Q: The target is a bacterial DUF4304 domain-containing protein, from a family whose name marks its function as unknown, and it carries an exposed tryptophan near the end of its chain. The binder is a 68-residue minibinder. What does the binder have to work with at this site?

Target sequence: MNSLLEKIHAEYKVLYENGFKDAAFENNGSLFSSVNCINQKTGFIFNFTVEKGMLSISLSTEDILTDKSINKYDKYFDVFYLVKLLNPSINFNEITPSIYSSFIHDNFNKLLLLFDKKNICKTIKEVNEISKKYNKLRWK

Starting binder sequence: MATIDLTPEDIMKLIEEALSKPENPEVRLRSKKGKYVYTVRLSKSMAFQSAFRMVEFAIDELRRRERQ

This is the structural model for those sequences.
């Protein structure tokens, strides 16, 4: 609990500077923690999940979560793929949790724009294409 | 519990089943020869792609451990 929250507060200050607040804390054993950081005014959600020391960050909005036309598998967007989306020349093996805080800081406004209603269908399509490309490299 | 001879479709089904549980969603994996077990804990608020990559990491780790 405290370790993940302390990390988020120290390294992801841009969220709190932009009206996000911690919510929905989950803890399941000593090696699993999950926290949502939510901007209640805009409905934006950043989920931080650590499992056995591996950090994953997932983005969504209340509008996406409640939109029944959006497939349940497309409701959250992995920052791993968002890094690749906004930096197409980066190699997948260079995308590690160590770069997530600077990525989110440097691209905060771009990330929010990806989830506007006019952009969301394109964002879903592009992220799914990146995911398929990654999976082809892993599963041949 | 599933042995790690899994297709991507198998992994998707395992994640779906885990996330359908009311609490403590997890995917339990066993190495090919059965010596090692890895439990991947999930959050209902994480991207499906993240859960998939965590399962992929677990598979790689189980393979690595069995090679030793």
């Amino acid at each position: 609990m405290n370790s993940l929250l302390e990390k988020i507060h120290a390294e992801y200050k841009v969220l709190y500077e932009n009206g996000f607040k911690d919510a929905a804390f989950e803890n399941n054993g000593s090696l699993f923690s999950s926290v949502n950081c939510i901007n209640q005014k805009t409905g934006f959600i950043f989920n931080f999940t650590v499992e056995k020391g591996m950090l994953s960050i997932s983005l969504s909005t209340e509008d996406i979560l409640t939109d029944k036309s959006i497939n349940k598998y497309d409701k959250y967007f992995d920052v791993f793929y968002l890094v690749k989306l906004l930096n197409p020349s980066i190699n997948f093996n260079e995308i590690t949790p160590s770069i997530y805080s600077s990525f989110i800081h440097d691209n905060f406004n771009k990330l929010l724009l990806l989830f506007d209603k006019k952009n969301i269908c394109k964002t879903i399509k592009e992220v799914n294409e990146i995911s398929k490309k990654y999976n082809k490299l892993r599963w041949k | 519990m599933a042995t790690i001879d899994l297709t991507p479709e198998d992994i998707m089904k395992l994640i779906e089943e885990a996330l359908s549980k009311p609490e403590n969603p997890e995917v339990r994996l066993r190495s090919k020869k059965g010596k090692y077990v890895y439990t991947v804990r999930l959050s209902k608020s994480m991207a499906f792609q993240s859960a998939f990559r965590m399962v992929e990491f677990a598979i790689d780790e189980l393979r690595r451990r069995e090679r030793q």

A: The tryptophan is the target's W139, a broad, flat aromatic surface in a loop. Around it lie the target's helix residues N135 and R138, and further off the aromatics Y73, Y76, F80 and Y81. Charges are scattered between them: K72 and R138 are positive, E51 and D78 negative. A strand region with N28, F32, N47, T49 and M54 completes the site. In the starting model, the binder's first helix sets P8 and I11 against W139, its strand and loops cover the target's strands, and its second helix reaches D78 and R138.

Q: How far can the comparisons be trusted?

A: Every structure and every binding outcome here is a computer prediction; nothing has been measured at the bench. Each variant is compared with the parent sequence, meaning the best-predicted design up to that point. A variant predicted to be better becomes the new parent; otherwise the parent stays.

Q: Take T3Y and S45F together. T3 is in a loop near the binder's start and has no steady contact with the target. S45, in the loop before the second helix, packs against the target's N47 and Y76. What happens?

A: The variant is a better predicted binder, and becomes the parent sequence. Y3 still finds no steady partner. F45 keeps N47 and Y76 and adds the target's A24, E26 and N36, while the binder's F52 now packs on W139. The larger aromatic side chain probably helps by covering more surface, but the two replacements came together, so neither can claim the gain.

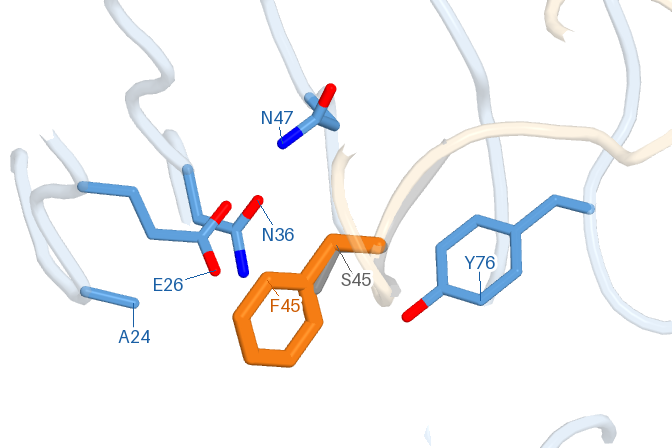
S45F in close-up, with the old side chain gray, the new one orange and the target's A24, E26, N36, N47 and Y76 blue. These views use one predicted model apiece and draw its polar contacts as dashes; the text goes by what most predictions agree on, which may be fewer bonds.

Q: Now F52Q and E56H, both on the second helix. F52 packs on the target's W139; E56 packs on R138 and W139 and hydrogen-bonds to W139. Does the pair change anything?

A: Hardly: this variant is about as good a predicted binder as the parent sequence, which stays. Q52 gives up W139 for a slight touch on the target's N135. H56 still packs on R138 and W139 but loses the hydrogen bond. Elsewhere, the backbone of the binder's S50 gains a hydrogen bond to D78. Small losses and gains may simply cancel.

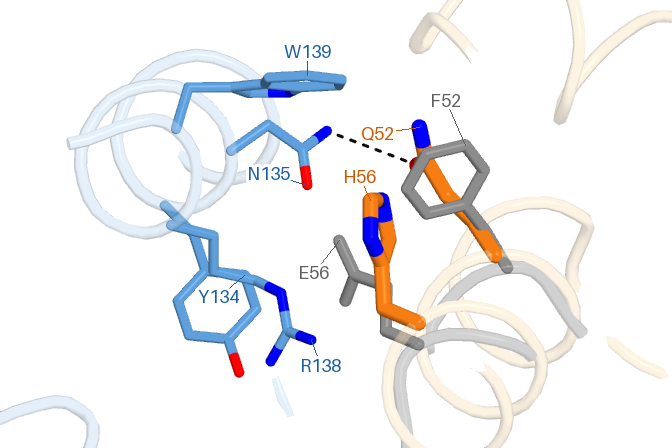
E56H and F52Q in close-up, with the target's Y134, N135, R138 and W139.

Q: What about M46F with A47L, in the loop leading into the second helix? M46 packs on the target's T49. A47 packs on Y76, F77 and D78, and its backbone hydrogen-bonds to S58.

A: This is a much poorer predicted binder, so the parent sequence is unchanged. The model no longer settles on a placement for the binder, and no new contacts can be read for F46 or L47. A47 is small and closely surrounded, so crowding by a bulkier side chain is a reasonable inference, though the effects of the two replacements can't be separated.

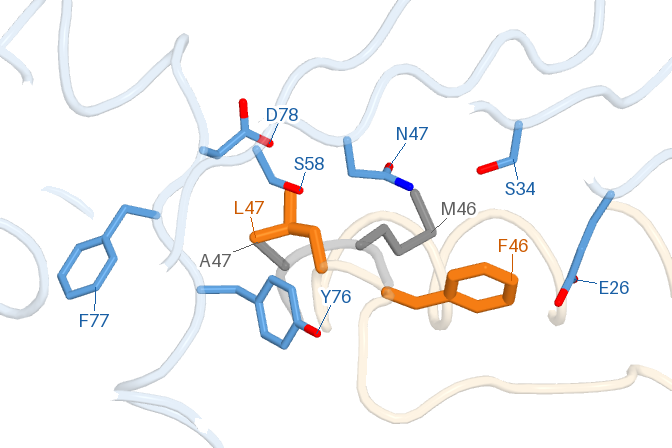
A47L and M46F in close-up, with the target's E26, S34, N47, S58, Y76, F77 and D78.

Q: Consider R41E, on the binder's second strand. R41's side chain hydrogen-bonds to the backbone of the target's N28 and packs on N28, F32 and E51. Its own backbone bonds to E51. How does a reversed charge fare?

A: Badly: the variant is a much poorer predicted binder, and R41 stays in the parent sequence. E41 keeps a hydrogen bond to N28, packing on N28 and F32, and the backbone bond to E51, but it no longer packs on E51. The binder's N24 also stops packing on N28. Placing a negative charge beside the target's negative E51 is a likely cause. Some doubt remains, because the nearby K52 should favor a negative charge.

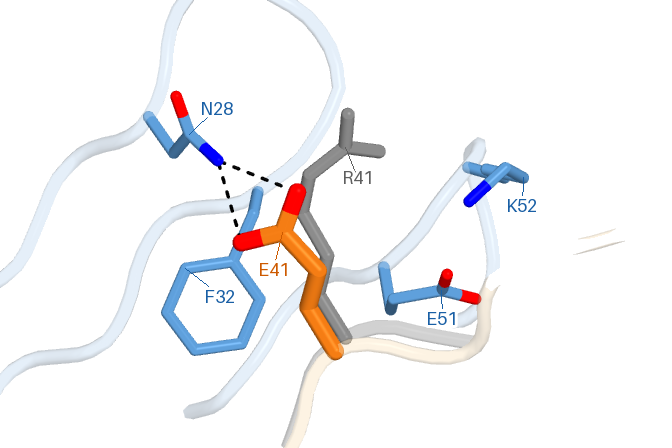
R41E in close-up, with the target's N28, F32, E51 and K52.

Q: Next is K44Y. K44 sits in the loop after that strand and only grazes the target's E26 and Y76. Does an aromatic ring do more there?

A: No; it makes a much poorer predicted binder, and K44 is kept. Y44 comes with no reliable placement of the binder, so its contacts are unknown. The lysine's faint contacts don't explain so large a drop.

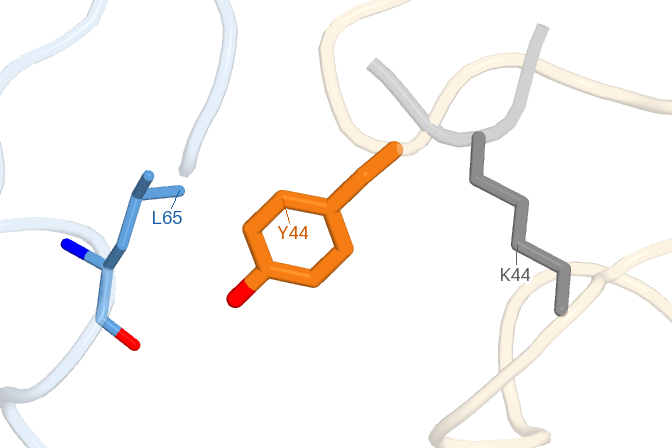
K44Y in close-up, with the target's L65.

Q: Try P8L together with F45Y. P8, on the first helix, packs on the target's W139, and F45 packs on A24, E26, N36, N47 and Y76.

A: The pair is a poorer predicted binder, so P8 and F45 remain. L8 makes only a glancing contact with N135 and W139. Y45 keeps most of its neighbors but loses Y76, and R41 loses its side chain's hydrogen bond to the backbone of N28. Weaker cover of W139 may be part of the reason, but the pairing hides each replacement's share.

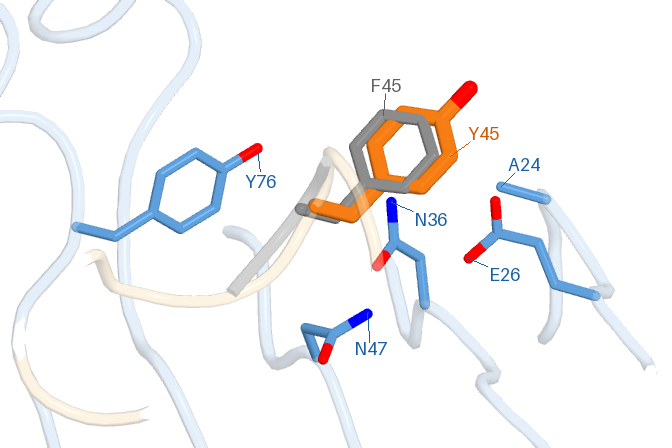
F45Y in close-up, with the target's A24, E26, N36, N47 and Y76.

Q: And L42Y with M46N? L42, in the loop after the strand, has only a faint contact with the target's F32, while M46 packs on T49.

A: The result is a much poorer predicted binder, and the parent sequence holds. Again the model gives no dependable position for either new side chain. Asparagine is smaller and more polar than methionine, so it may pack less well near T49. L42Y could equally be responsible.

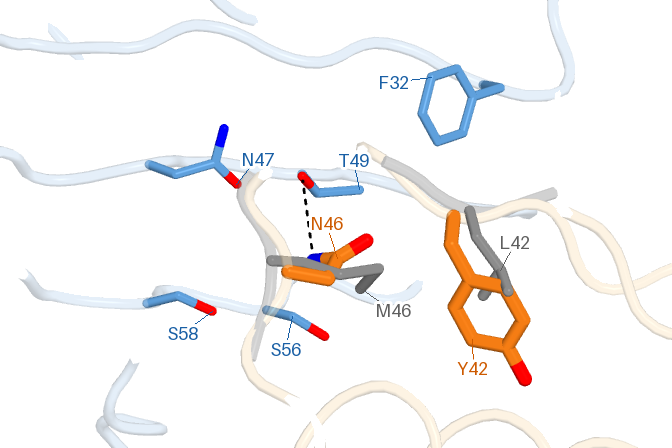
M46N and L42Y in close-up, with the target's F32, N47, T49, S56 and S58.

Q: Now E16D and M54L. E16, on the first helix, hydrogen-bonds to the target's Y73 and packs on it. The binder's M54, on the second helix, packs on E51.

A: That variant is a better predicted binder and becomes the parent sequence. D16 keeps both contacts with Y73, so the shorter acid still reaches. L54 stays on E51 and also packs on the target's own M54. The added nonpolar contact may well help, though the gain belongs to the pair.

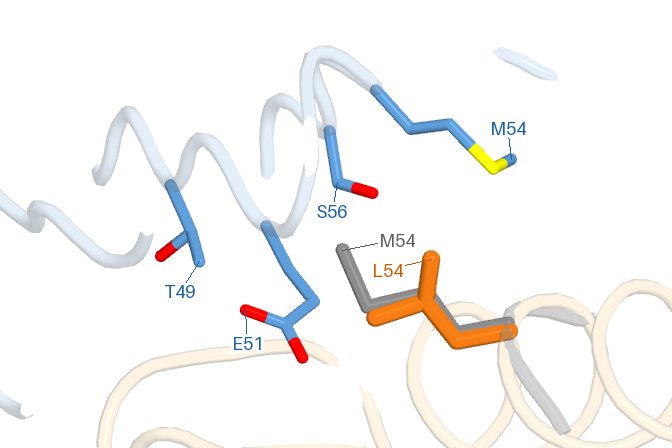
M54L in close-up, with the target's T49, E51, M54 and S56.

Q: F45V and D60L come next. F45 is still packed among A24, E26, N36 and N47 of the target; D60, late in the second helix, forms a salt bridge with R138.

A: Together they give a much poorer predicted binder, and neither is carried forward. The model finds no trustworthy pose, so nothing can be said of V45's or L60's contacts. Leucine can't pair with R138's charge and valine is smaller than phenylalanine, but which matters more is unresolved.

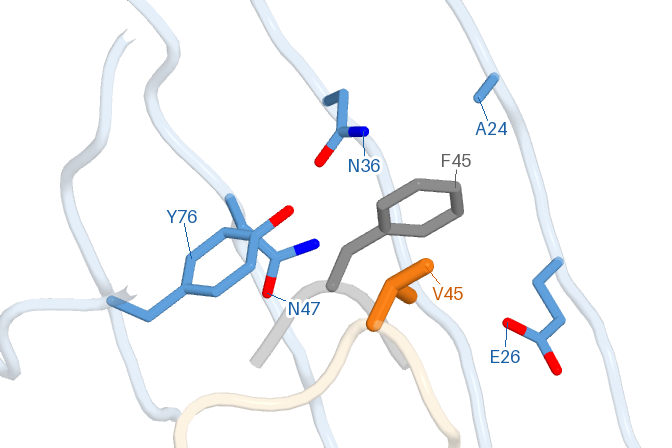
F45V in close-up, with the target's A24, E26, N36, N47 and Y76.

Q: What does L54M do alongside F57V? L54 packs on the target's E51 and M54, and F57, one helix turn along, packs on M54 too.

A: The variant is a poorer predicted binder; L54 and F57 stay. M54 in the binder keeps E51 but loses the target's M54, which V57 still touches. R41 gains a salt bridge with E51, evidently not enough to compensate. Less nonpolar cover over the target's M54 is a plausible cause, shared between the two replacements.

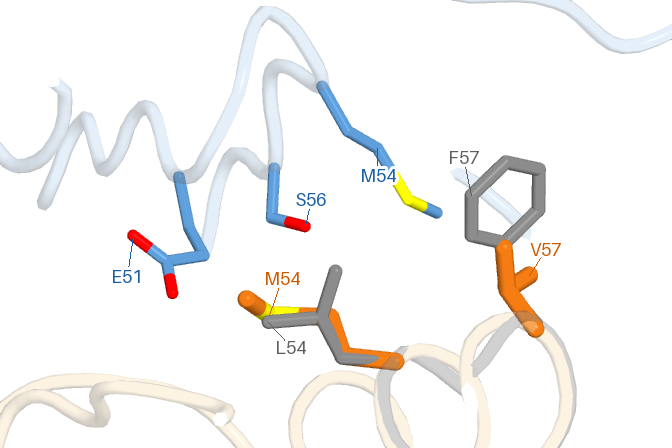
L54M and F57V in close-up, with the target's E51, M54 and S56.

Q: F45S, on its own, restores the original serine at that loop position. Where does that leave the design?

A: About level: its predicted binding is close to that of the parent sequence, which keeps F45. S45 packs on N47 and Y76, while the contacts with A24, E26 and N36 disappear. So the phenylalanine's wider reach seems to add little by itself in this background, and the contacts don't show why.

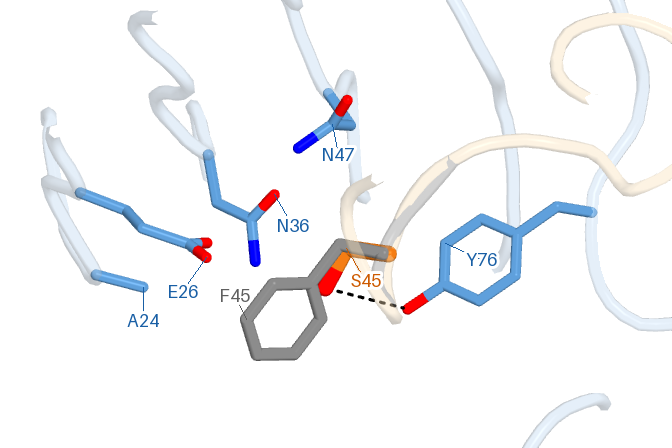
F45S in close-up, with the target's A24, E26, N36, N47 and Y76.

Q: K44 returns with K44L. The lysine now just brushes the target's Y76. Does a nonpolar side chain suit the spot?

A: It doesn't appear to; this is a much poorer predicted binder, and K44 stays. L44 has no reliable pose. Tyrosine and leucine both lack lysine's positive charge, which may therefore matter, but the contacts don't reveal how.

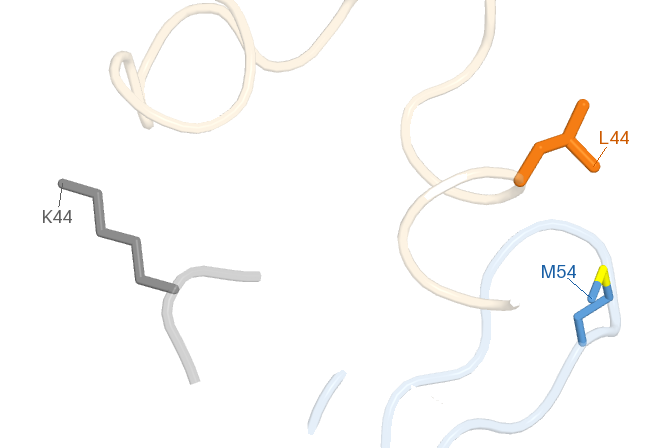
K44L in close-up, laid onto the earlier design's pose, with the target's M54.

Q: Then D60F, alone. It trades the salt bridge with the target's R138 for an aromatic ring.

A: This is a better predicted binder and the new parent sequence. F60 packs on both R138 and W139, and R41 gains a salt bridge with E51. The likely reason is that a large aromatic surface suits W139 and can also lie against R138, making up for the lost charge pair.

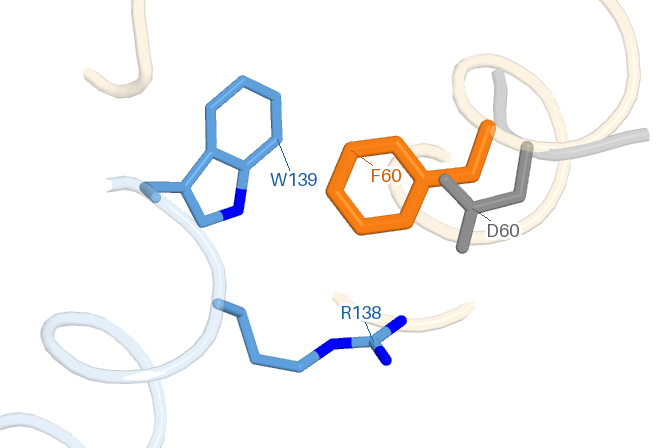
D60F in close-up, with the target's R138 and W139.

Q: How about R53M, in the middle of the second helix? R53 forms a salt bridge with the target's D78 and packs on F80 and Y81.

A: It is a much poorer predicted binder, so R53 stays. M53 packs only on F80. R41 loses its packing and salt bridge with E51, and E56 no longer packs on R138; F52 gains packing on W139. Methionine has no charge to offer D78, which probably accounts for much of the drop.

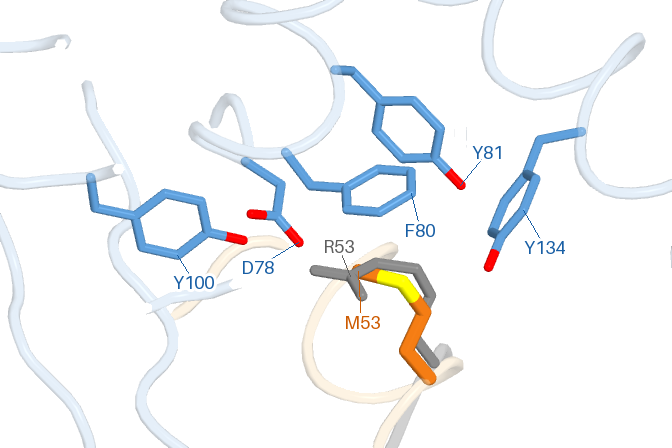
R53M in close-up, with the target's D78, F80, Y81, Y100 and Y134.

Q: P8S tests the proline by itself. P8 packs on the target's W139; what if it becomes a small polar residue?

A: The variant is a poorer predicted binder, and the proline is kept. S8 has no steady contact with the target, and the binder's M12 stops packing on Y73. Serine probably offers W139 too little nonpolar surface.

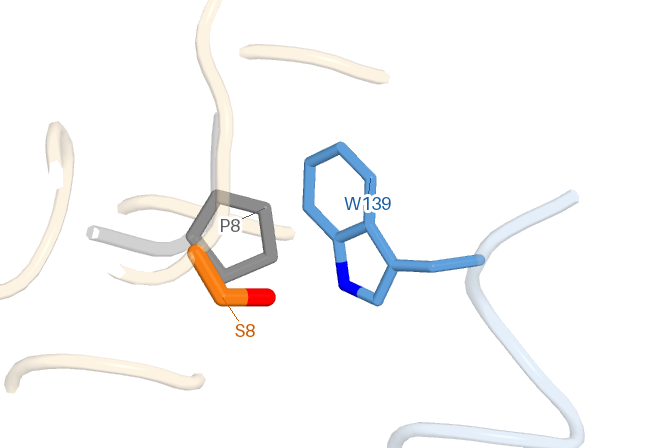
P8S in close-up, with the target's W139.

Q: Last, L54Y with E56M. L54 packs on the target's E51 and M54; E56 packs on R138 and W139, with a salt bridge to R138 and a hydrogen bond to W139.

A: The pair makes a much poorer predicted binder, and the parent sequence stands. Y54 actually gains contacts: it packs on E51, M54 and S56, and its side chain hydrogen-bonds to S56 and to the backbone of M54 and S56. M56 keeps only its packing on W139, and F52 gains N135. Losing the charge pair with R138 may outweigh the gains, but the two replacements aren't separated.

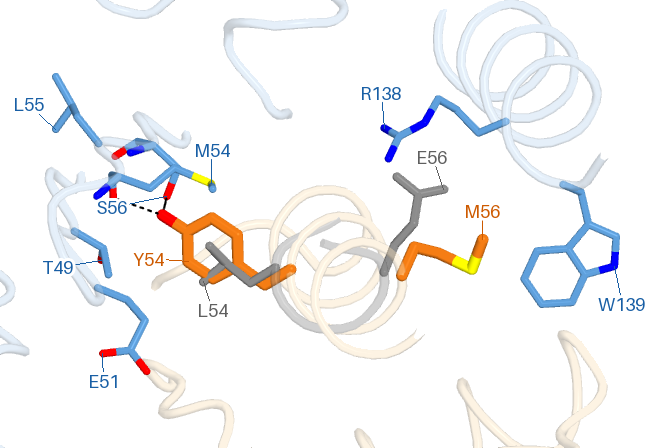
L54Y and E56M in close-up, with the target's T49, E51, M54, L55, S56, R138 and W139.

Q: Which design finishes as the best, and how does it compare with the start?

A: It is the parent sequence that took on D60F, carrying T3Y, S45F, E16D, M54L and D60F. It is a much better predicted binder than the starting design, and the model is confident of its interface.

Final binder sequence: MAYIDLTPEDIMKLIDEALSKPENPEVRLRSKKGKYVYTVRLSKFMAFQSAFRLVEFAIFELRRRERQ

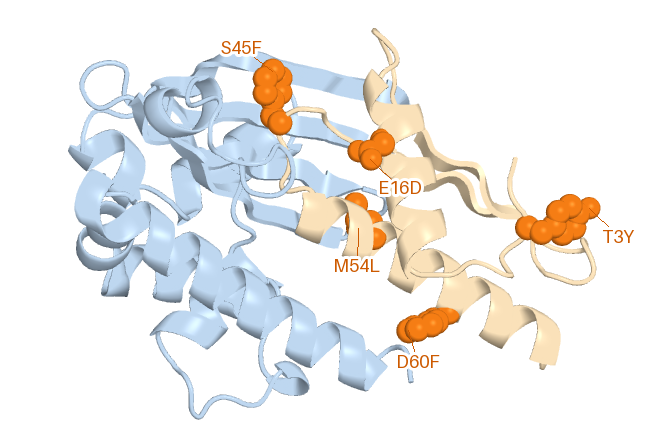
The whole final complex, with the target pale blue, the binder pale orange and the side chains that differ from the start shown as orange spheres.

Q: So what does this target want from a binder?

A: The predictions favor nonpolar cover over the target's W139. In the final model P8, I11, I59 and F60 all pack there. Position 8 favors proline over serine; leucine also looks weaker, though it was tried only with F45Y. Position 60 favors phenylalanine over aspartate.

They also favor matched charges. R53 should stay positive to meet D78. R41 belongs near N28 and E51, and an acid there is best avoided. An acid at 16 suits K72 and Y73. E56 pairs with R138, but its importance is less certain: histidine, tried with F52Q, costs little, while methionine, tried with L54Y, accompanies a large drop.

Near the target's M54, leucine at 54 and phenylalanine at 57 look favorable, on evidence from paired replacements only. At 45, phenylalanine and serine are nearly equal alone.

The loop from 42 to 47 calls for caution. K44 should remain lysine rather than tyrosine or leucine. M46 and A47 are best left alone, since every variant that changes them does much worse, though always in company with another replacement.